# Mutating a nanobody against a DUF4248 protein

The target is a DUF4248 domain-containing protein from a Bacteroidota bacterium: MAKRVLLVSKNLSTLKNEYEVSEKVMRKWLLKVPHLQVDDRDTKDYTPKEVEMIYKHLGVPGKEFEEQ

The starting nanobody, numbered sequentially like the target: QVQLVESGGGLVQPGGSLRLSCAASGSISEYSITGWYRQAPGKQRELVAHITSAGMARYADSVKGRFTISRDNAKNTVYLQMNSLKPEDTAVYYCNERQYKIVRLPGVLELVDESWGQGTQVTVSS

All structures and outcomes here are computed predictions, not laboratory measurements.

## Tyr59Trp

The binder's Tyr59, in CDR2, has no steady target contact. How does tryptophan in its place rate for binding?

Neutral, most likely. The larger ring finds no lasting partner either, and the starting design remains the running best.

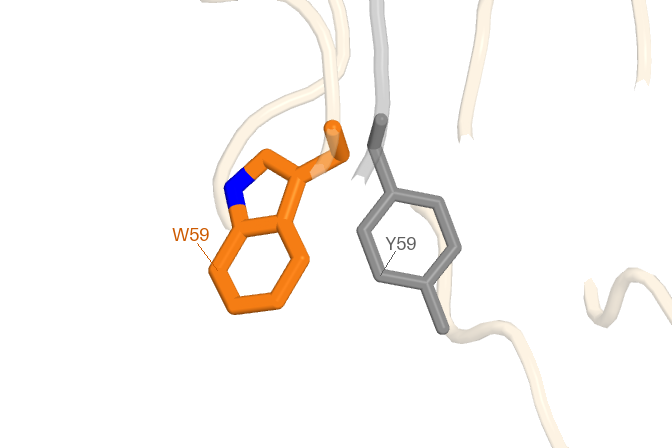
Tryptophan replaces Tyr59 with no target residue close enough to draw; close-ups show old side chains gray, new ones orange and target residues blue. These views use one predicted model apiece and draw its polar contacts as dashes; the description keeps to bonds found in a majority of the models.

## Tyr31Arg

In CDR1, Tyr31 hydrogen-bonds to target Glu52 and lies against Lys56. Does arginine in its place hurt binding?

Yes, it is predicted to hurt, and is dropped. No reliable pose emerges; perhaps the lysine suits a neighbouring ring better than another positive charge.

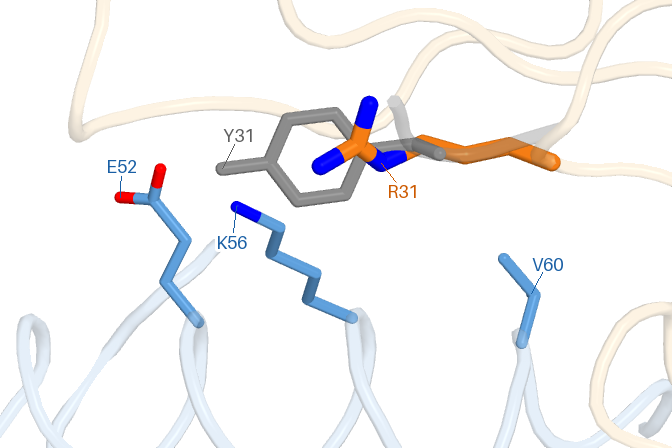
Arginine replaces Tyr31 near target Glu52, Lys56 and Val60.

## Gly107Pro

Gly107, in CDR3, shares a backbone hydrogen bond with target Leu7. How would proline in its place change engagement?

Predicted engagement is essentially unchanged, so glycine stays. Proline keeps the bond and touches Leu7, suggesting that glycine's flexibility is dispensable.

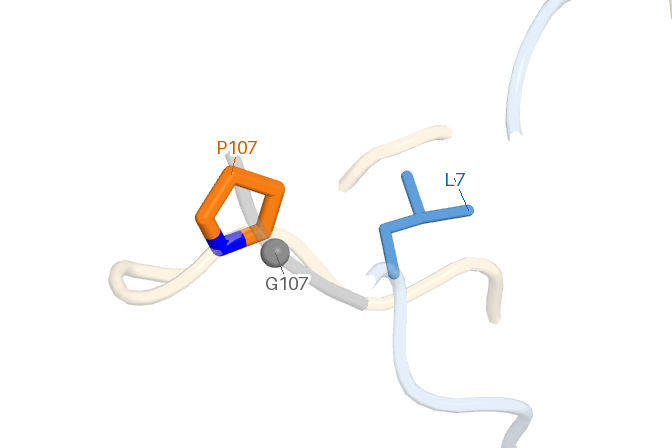
Proline replaces Gly107 beside target Leu7.

## Tyr100Thr, Ile102Arg, Gly107Met, Leu109Gln

This CDR3 variant has threonine in place of Tyr100, arginine of Ile102, methionine of Gly107 and glutamine of Leu109. The originals contact target Ala2, Val5, Leu7, Glu52, Tyr55 and Val60. Does this cost any binding?

Yes, a large loss is predicted, and the variant is discarded. Its placement is uncertain. Polar groups probably suit this largely hydrophobic patch poorly, though no mutation can be singled out.

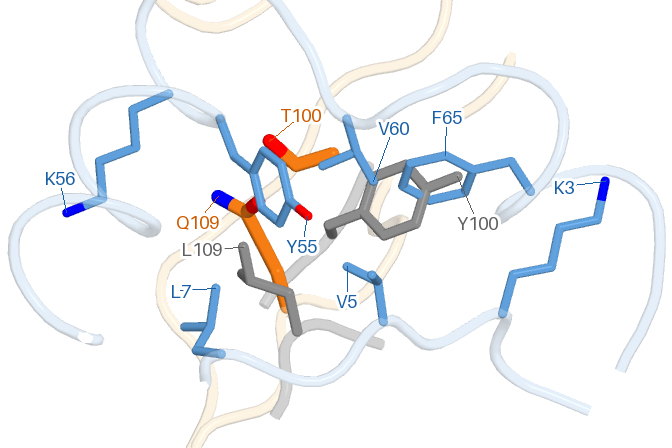
Glutamine replaces Leu109 and threonine Tyr100, near target Val5, Leu7, Tyr55 and Val60.

## Glu30Ile

In CDR1, Glu30 rests against target Lys56 and forms a salt bridge with it. Would isoleucine in its place help or hurt?

Neither, really, in the prediction, so glutamate stays. Isoleucine still touches Lys56, and the salt bridge appears optional.

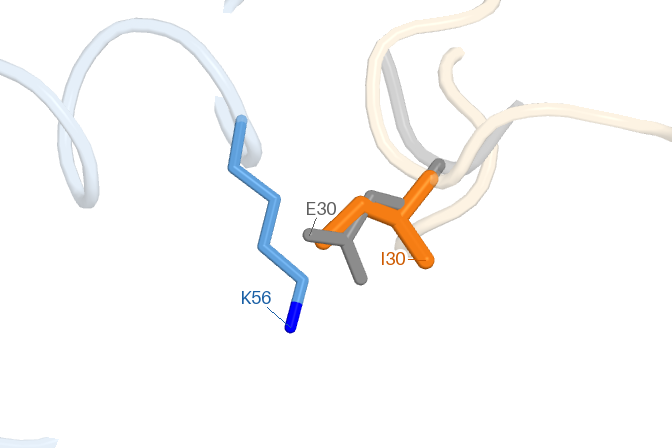
Isoleucine replaces Glu30 beside target Lys56.

## Ser53Asp, Arg58Met, Val108Trp, Glu110Tyr

Arg58 contacts target Trp29 and Val108 contacts Arg4, while Ser53 and Glu110 only graze the target. What happens to complex formation with aspartate in place of Ser53, methionine of Arg58, tryptophan of Val108 and tyrosine of Glu110?

It is predicted to be disfavoured, and none is kept. Without a dependable pose, the cause is unclear.

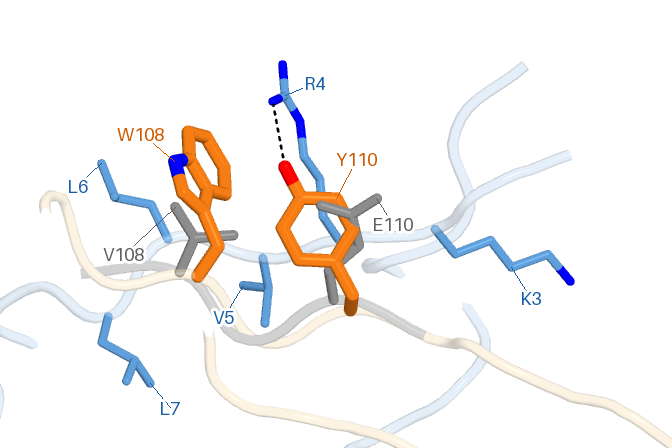
Tryptophan replaces Val108 and tyrosine Glu110, along target Lys3 to Leu7.

## Tyr31Glu, Gly107Pro, Glu110Asp, Leu111Arg

Tyr31 meets target Glu52 and Lys56, Gly107 and Leu111 pair with the backbone of target Leu7 and Lys3, and Glu110 is peripheral. How does glutamate in place of Tyr31 rate, alongside proline at 107, aspartate at 110 and arginine at 111?

Very harmful, most likely, and all are dropped. No convincing pose results. Proline alone is tolerated, so like charges near target Glu52 and Lys3 are plausible suspects.

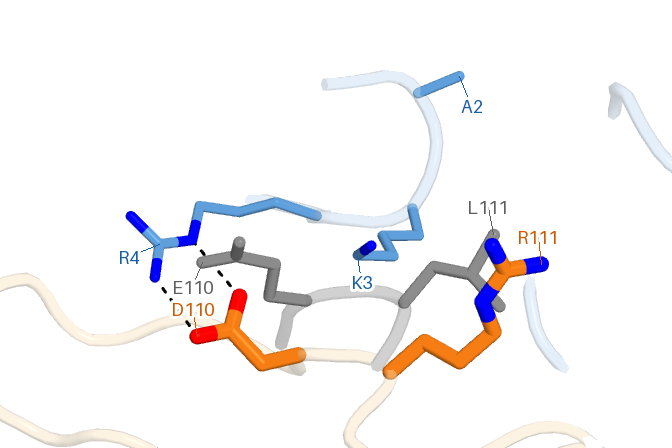
Arginine replaces Leu111 and aspartate Glu110, near target Ala2, Lys3 and Arg4.

## Tyr100Thr

Tyr100 hydrogen-bonds to the backbone of target Ala2 and leans on Val60. Does threonine in its place, alone, hurt binding?

Yes, predicted binding suffers, so tyrosine stays. The pose becomes uncertain, perhaps because threonine is too short to cover Val60.

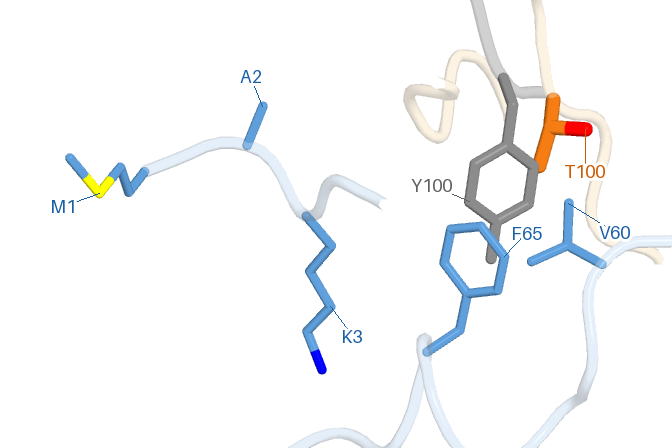
Threonine replaces Tyr100 near target Ala2, Val60 and Phe65.

## Met56Phe

In CDR2, Met56 nestles against target Trp29, Lys32 and Leu58. How would phenylalanine in its place change engagement?

It strengthens predicted engagement, and becomes the running best. The ring meets target Trp29, His57 and Leu58, plausibly filling this partly aromatic site better. Binder Leu109 also gains contact with target Val5 and Val60.

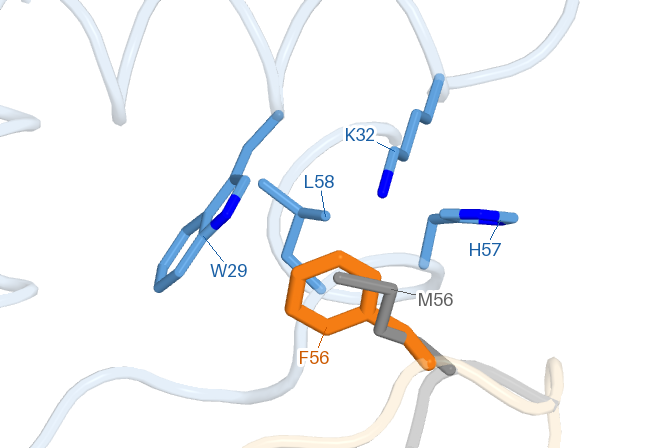
Phenylalanine replaces Met56 among target Trp29, Lys32, His57 and Leu58.

## Thr52Tyr

Thr52, in CDR2, hydrogen-bonds to the backbone of target His57 and touches Leu58. Does tyrosine in its place cost any binding?

Yes, a loss is predicted, so threonine stays. Tyrosine reaches target Tyr19, Trp29 and Leu58 through Pro61, but the hydrogen bond disappears and the pose shifts, parting binder Glu30 from target Lys56. The ring seems too bulky for the original fit.

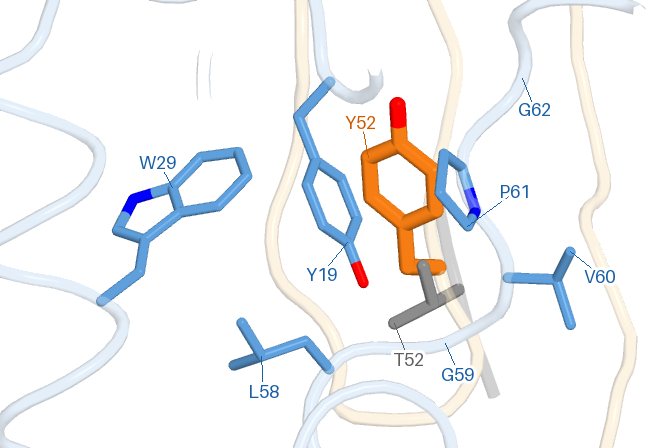
Tyrosine replaces Thr52 near target Tyr19, Trp29 and Leu58, with the old binder overlaid on the new pose.

## Thr52Arg

Would arginine in place of Thr52, the partner of target His57 and Leu58, help or hurt?

It is predicted to hurt badly, and is dropped. No trustworthy pose remains, consistent with a tight spot favouring a small residue.

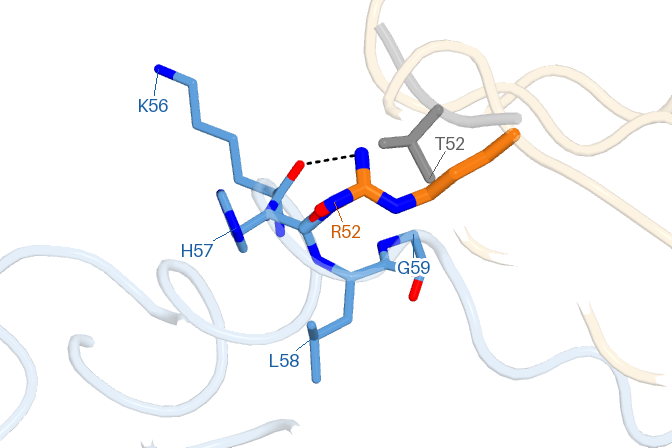
Arginine replaces Thr52 beside target Lys56 to Gly59.

## Tyr31Asp, Ile33Pro, Thr52Val, Phe56Arg

Tyr31 touches target Lys56, Ile33 covers Gly59 and Val60, and Thr52 and Phe56 both meet His57 and Leu58. What happens to complex formation with aspartate in place of Tyr31, proline of Ile33, valine of Thr52 and arginine of Phe56?

It is predicted to be strongly disfavoured, and none is kept. The pose is unresolved; losing two rings and threonine's hydroxyl could all contribute.

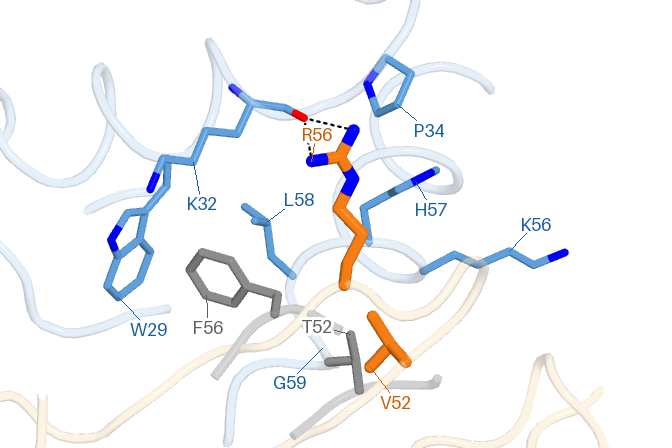
Arginine replaces Phe56 and valine Thr52, near target Trp29, His57 and Leu58.

## Gly107Tyr

Gly107 offers target Leu7 only a backbone hydrogen bond. How does tyrosine in its place rate?

Beneficial, most likely, giving a new running best. Tyrosine keeps that bond, lies against target Leu7 and Pro48, and hydrogen-bonds to Glu52. These gains apparently outweigh losses elsewhere, including binder Tyr100's bond to target Ala2.

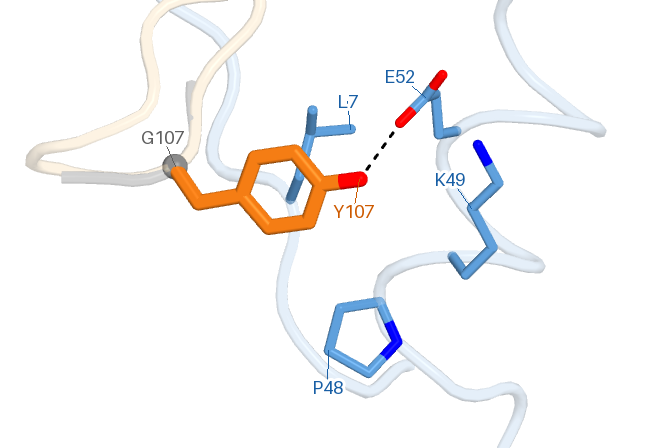
Tyrosine replaces Gly107 near target Leu7, Pro48, Lys49 and Glu52.

## Phe56Leu

Phe56 now contacts target Trp29, Lys32, His57 and Leu58. Does leucine in its place hurt binding?

Yes, predicted binding weakens, so phenylalanine stays. Leucine reaches only Leu58, and binder Thr52 and Ile33 lose contacts too. Hydrophobicity alone seems insufficient without the ring's breadth.

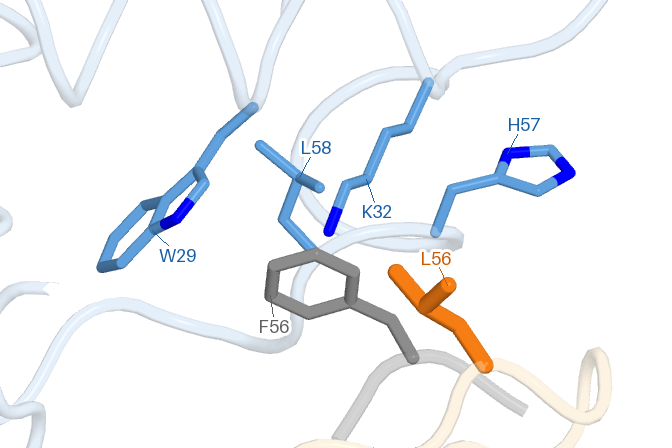
Leucine replaces Phe56 near target Trp29, Lys32, His57 and Leu58.

## Thr52Gly, Phe56Lys, Tyr100Asp, Arg104Asn

Thr52 and Phe56 hold the patch around target Leu58, Tyr100 covers Val60, and Arg104 grazes Glu52. How would glycine in place of Thr52, lysine of Phe56, aspartate of Tyr100 and asparagine of Arg104 change engagement?

They greatly weaken predicted engagement, and are discarded. No pose is credible, possibly because charges replace two rings that cover hydrophobic surface.

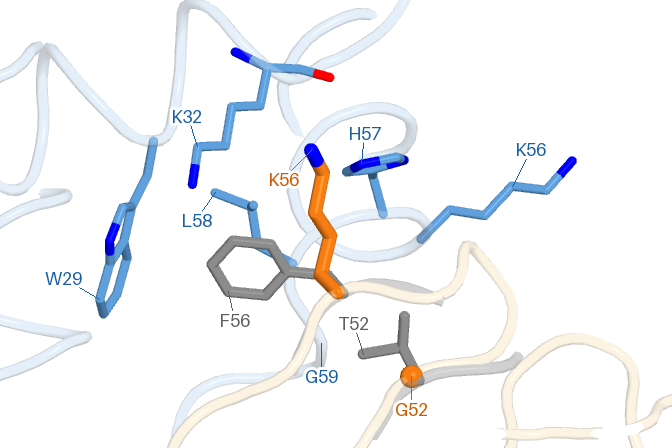
Lysine replaces Phe56 and glycine Thr52, overlaid on the earlier pose near target Trp29, His57 and Leu58.

## Tyr31Trp, Arg58Thr, Tyr100Thr, Leu109Tyr

Tyr31 meets target Glu52 and Lys56, Arg58 meets Trp29, Tyr100 meets Val60, and Leu109's side chain meets Leu7, Tyr55 and Val60. Does tryptophan in place of Tyr31 cost binding, together with threonine at 58 and 100 and tyrosine at 109?

Yes, the predicted loss is large, and none is kept. Tryptophan spreads onto target Tyr55 and Val60, but both threonines scarcely reach their partners. Tyr109 hydrogen-bonds to target Glu52 while binder Tyr107 loses that bond. Threonine at 100, unfavourable alone earlier, probably shares the blame.

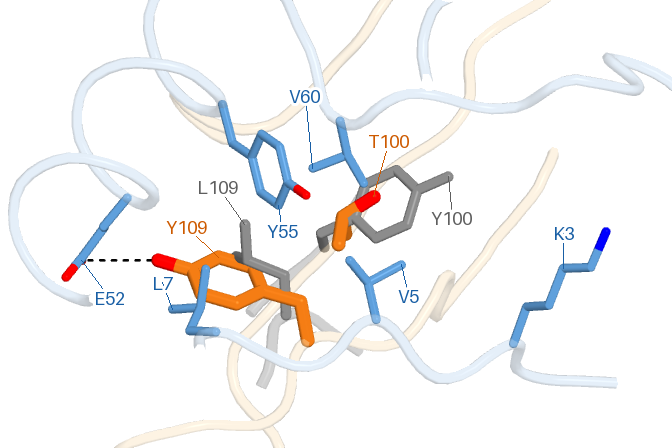
Tyrosine replaces Leu109 and threonine Tyr100, near target Leu7, Glu52, Tyr55 and Val60.

## Glu30Asp, Pro106Glu, Val108Gly, Leu111Asp

Glu30 pairs with target Lys56, Pro106 brushes Arg4, Val108 lies along Arg4 to Leu6, and Leu111 rests on Lys3. Would aspartate in place of Glu30 and Leu111, glutamate of Pro106 and glycine of Val108 help or hurt?

They are predicted to hurt badly, and are dropped. Asp30 keeps its salt bridge and Glu106 adds one with target Arg4, but side-chain packing fades at 108 and 111. That loss, or a floppier loop, may outweigh the added charge pair.

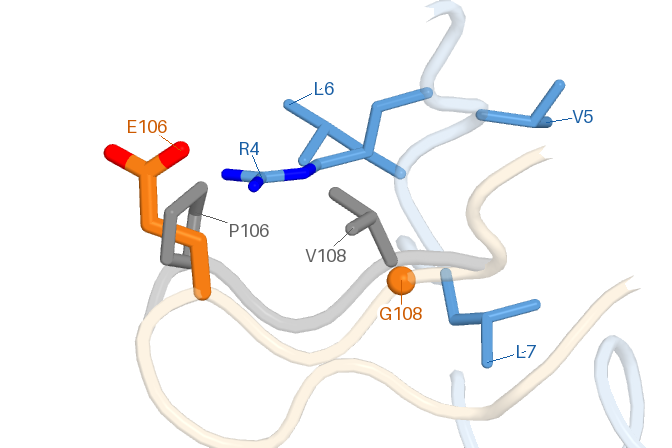
Glycine replaces Val108 and glutamate Pro106, along target Arg4 to Leu7.

## Tyr31Phe, Tyr100Trp, Ile102Leu, Val108Ser

Tyr31 contacts target Glu52 and Lys56, Tyr100 contacts Val60, Ile102 contacts Glu52, and Val108 contacts Arg4 to Leu6. What happens to complex formation with phenylalanine in place of Tyr31, tryptophan of Tyr100, leucine of Ile102 and serine of Val108?

It is predicted to be favoured, and all four join the running best. Phe31 keeps both neighbours without the hydrogen bond, Leu102 still meets target Glu52, and Ser108 touches Arg4 and Leu6. Trp100 spans target Val5 and Val60, which may help, though no mutation's share is isolated.

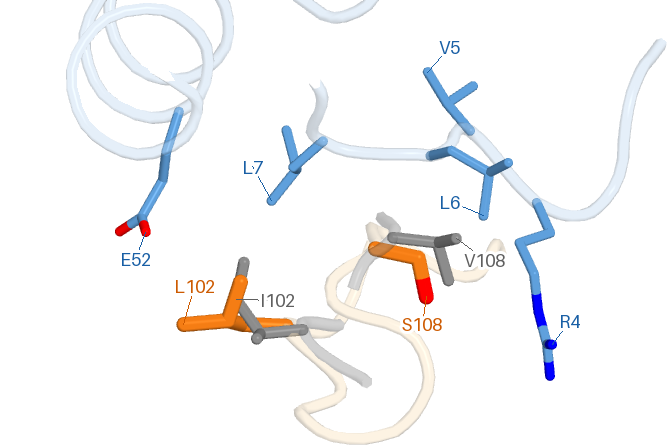
Serine replaces Val108 and leucine Ile102, near target Arg4 to Leu7 and Glu52.

## What this target wants

The best design overall carries Phe31, Phe56, Trp100, Leu102, Tyr107 and Ser108, and is predicted to bind far better than the start: QVQLVESGGGLVQPGGSLRLSCAASGSISEFSITGWYRQAPGKQRELVAHITSAGFARYADSVKGRFTISRDNAKNTVYLQMNSLKPEDTAVYYCNERQWKLVRLPYSLELVDESWGQGTQVTVSS

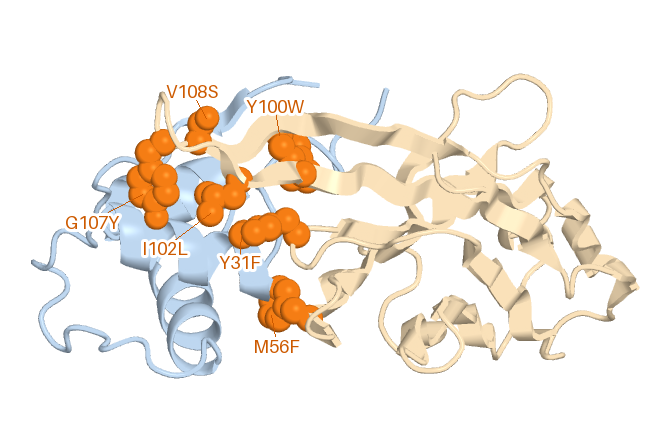
The final complex shows the target pale blue, the binder pale orange and mutated side chains as orange spheres.

The predictions favour a CDR3 whose residues 107, 109 and 111 pair with the backbone of target Leu7, Val5 and Lys3, with leucines at 109 and 111 adding packing. They also favour aromatic rings at four binder positions: 31 against target Lys56, 56 against Trp29 and Leu58, 100 over Val60, and 107, where tyrosine reaches Pro48 and Glu52. Binder position 52 suits a small threonine bonded to the backbone of target His57.

They argue against bulk at binder position 52, smaller side chains at 56 or 100, and charge at 31. Salt bridges appear secondary, and extra contacts seem of little use when they displace an existing fit.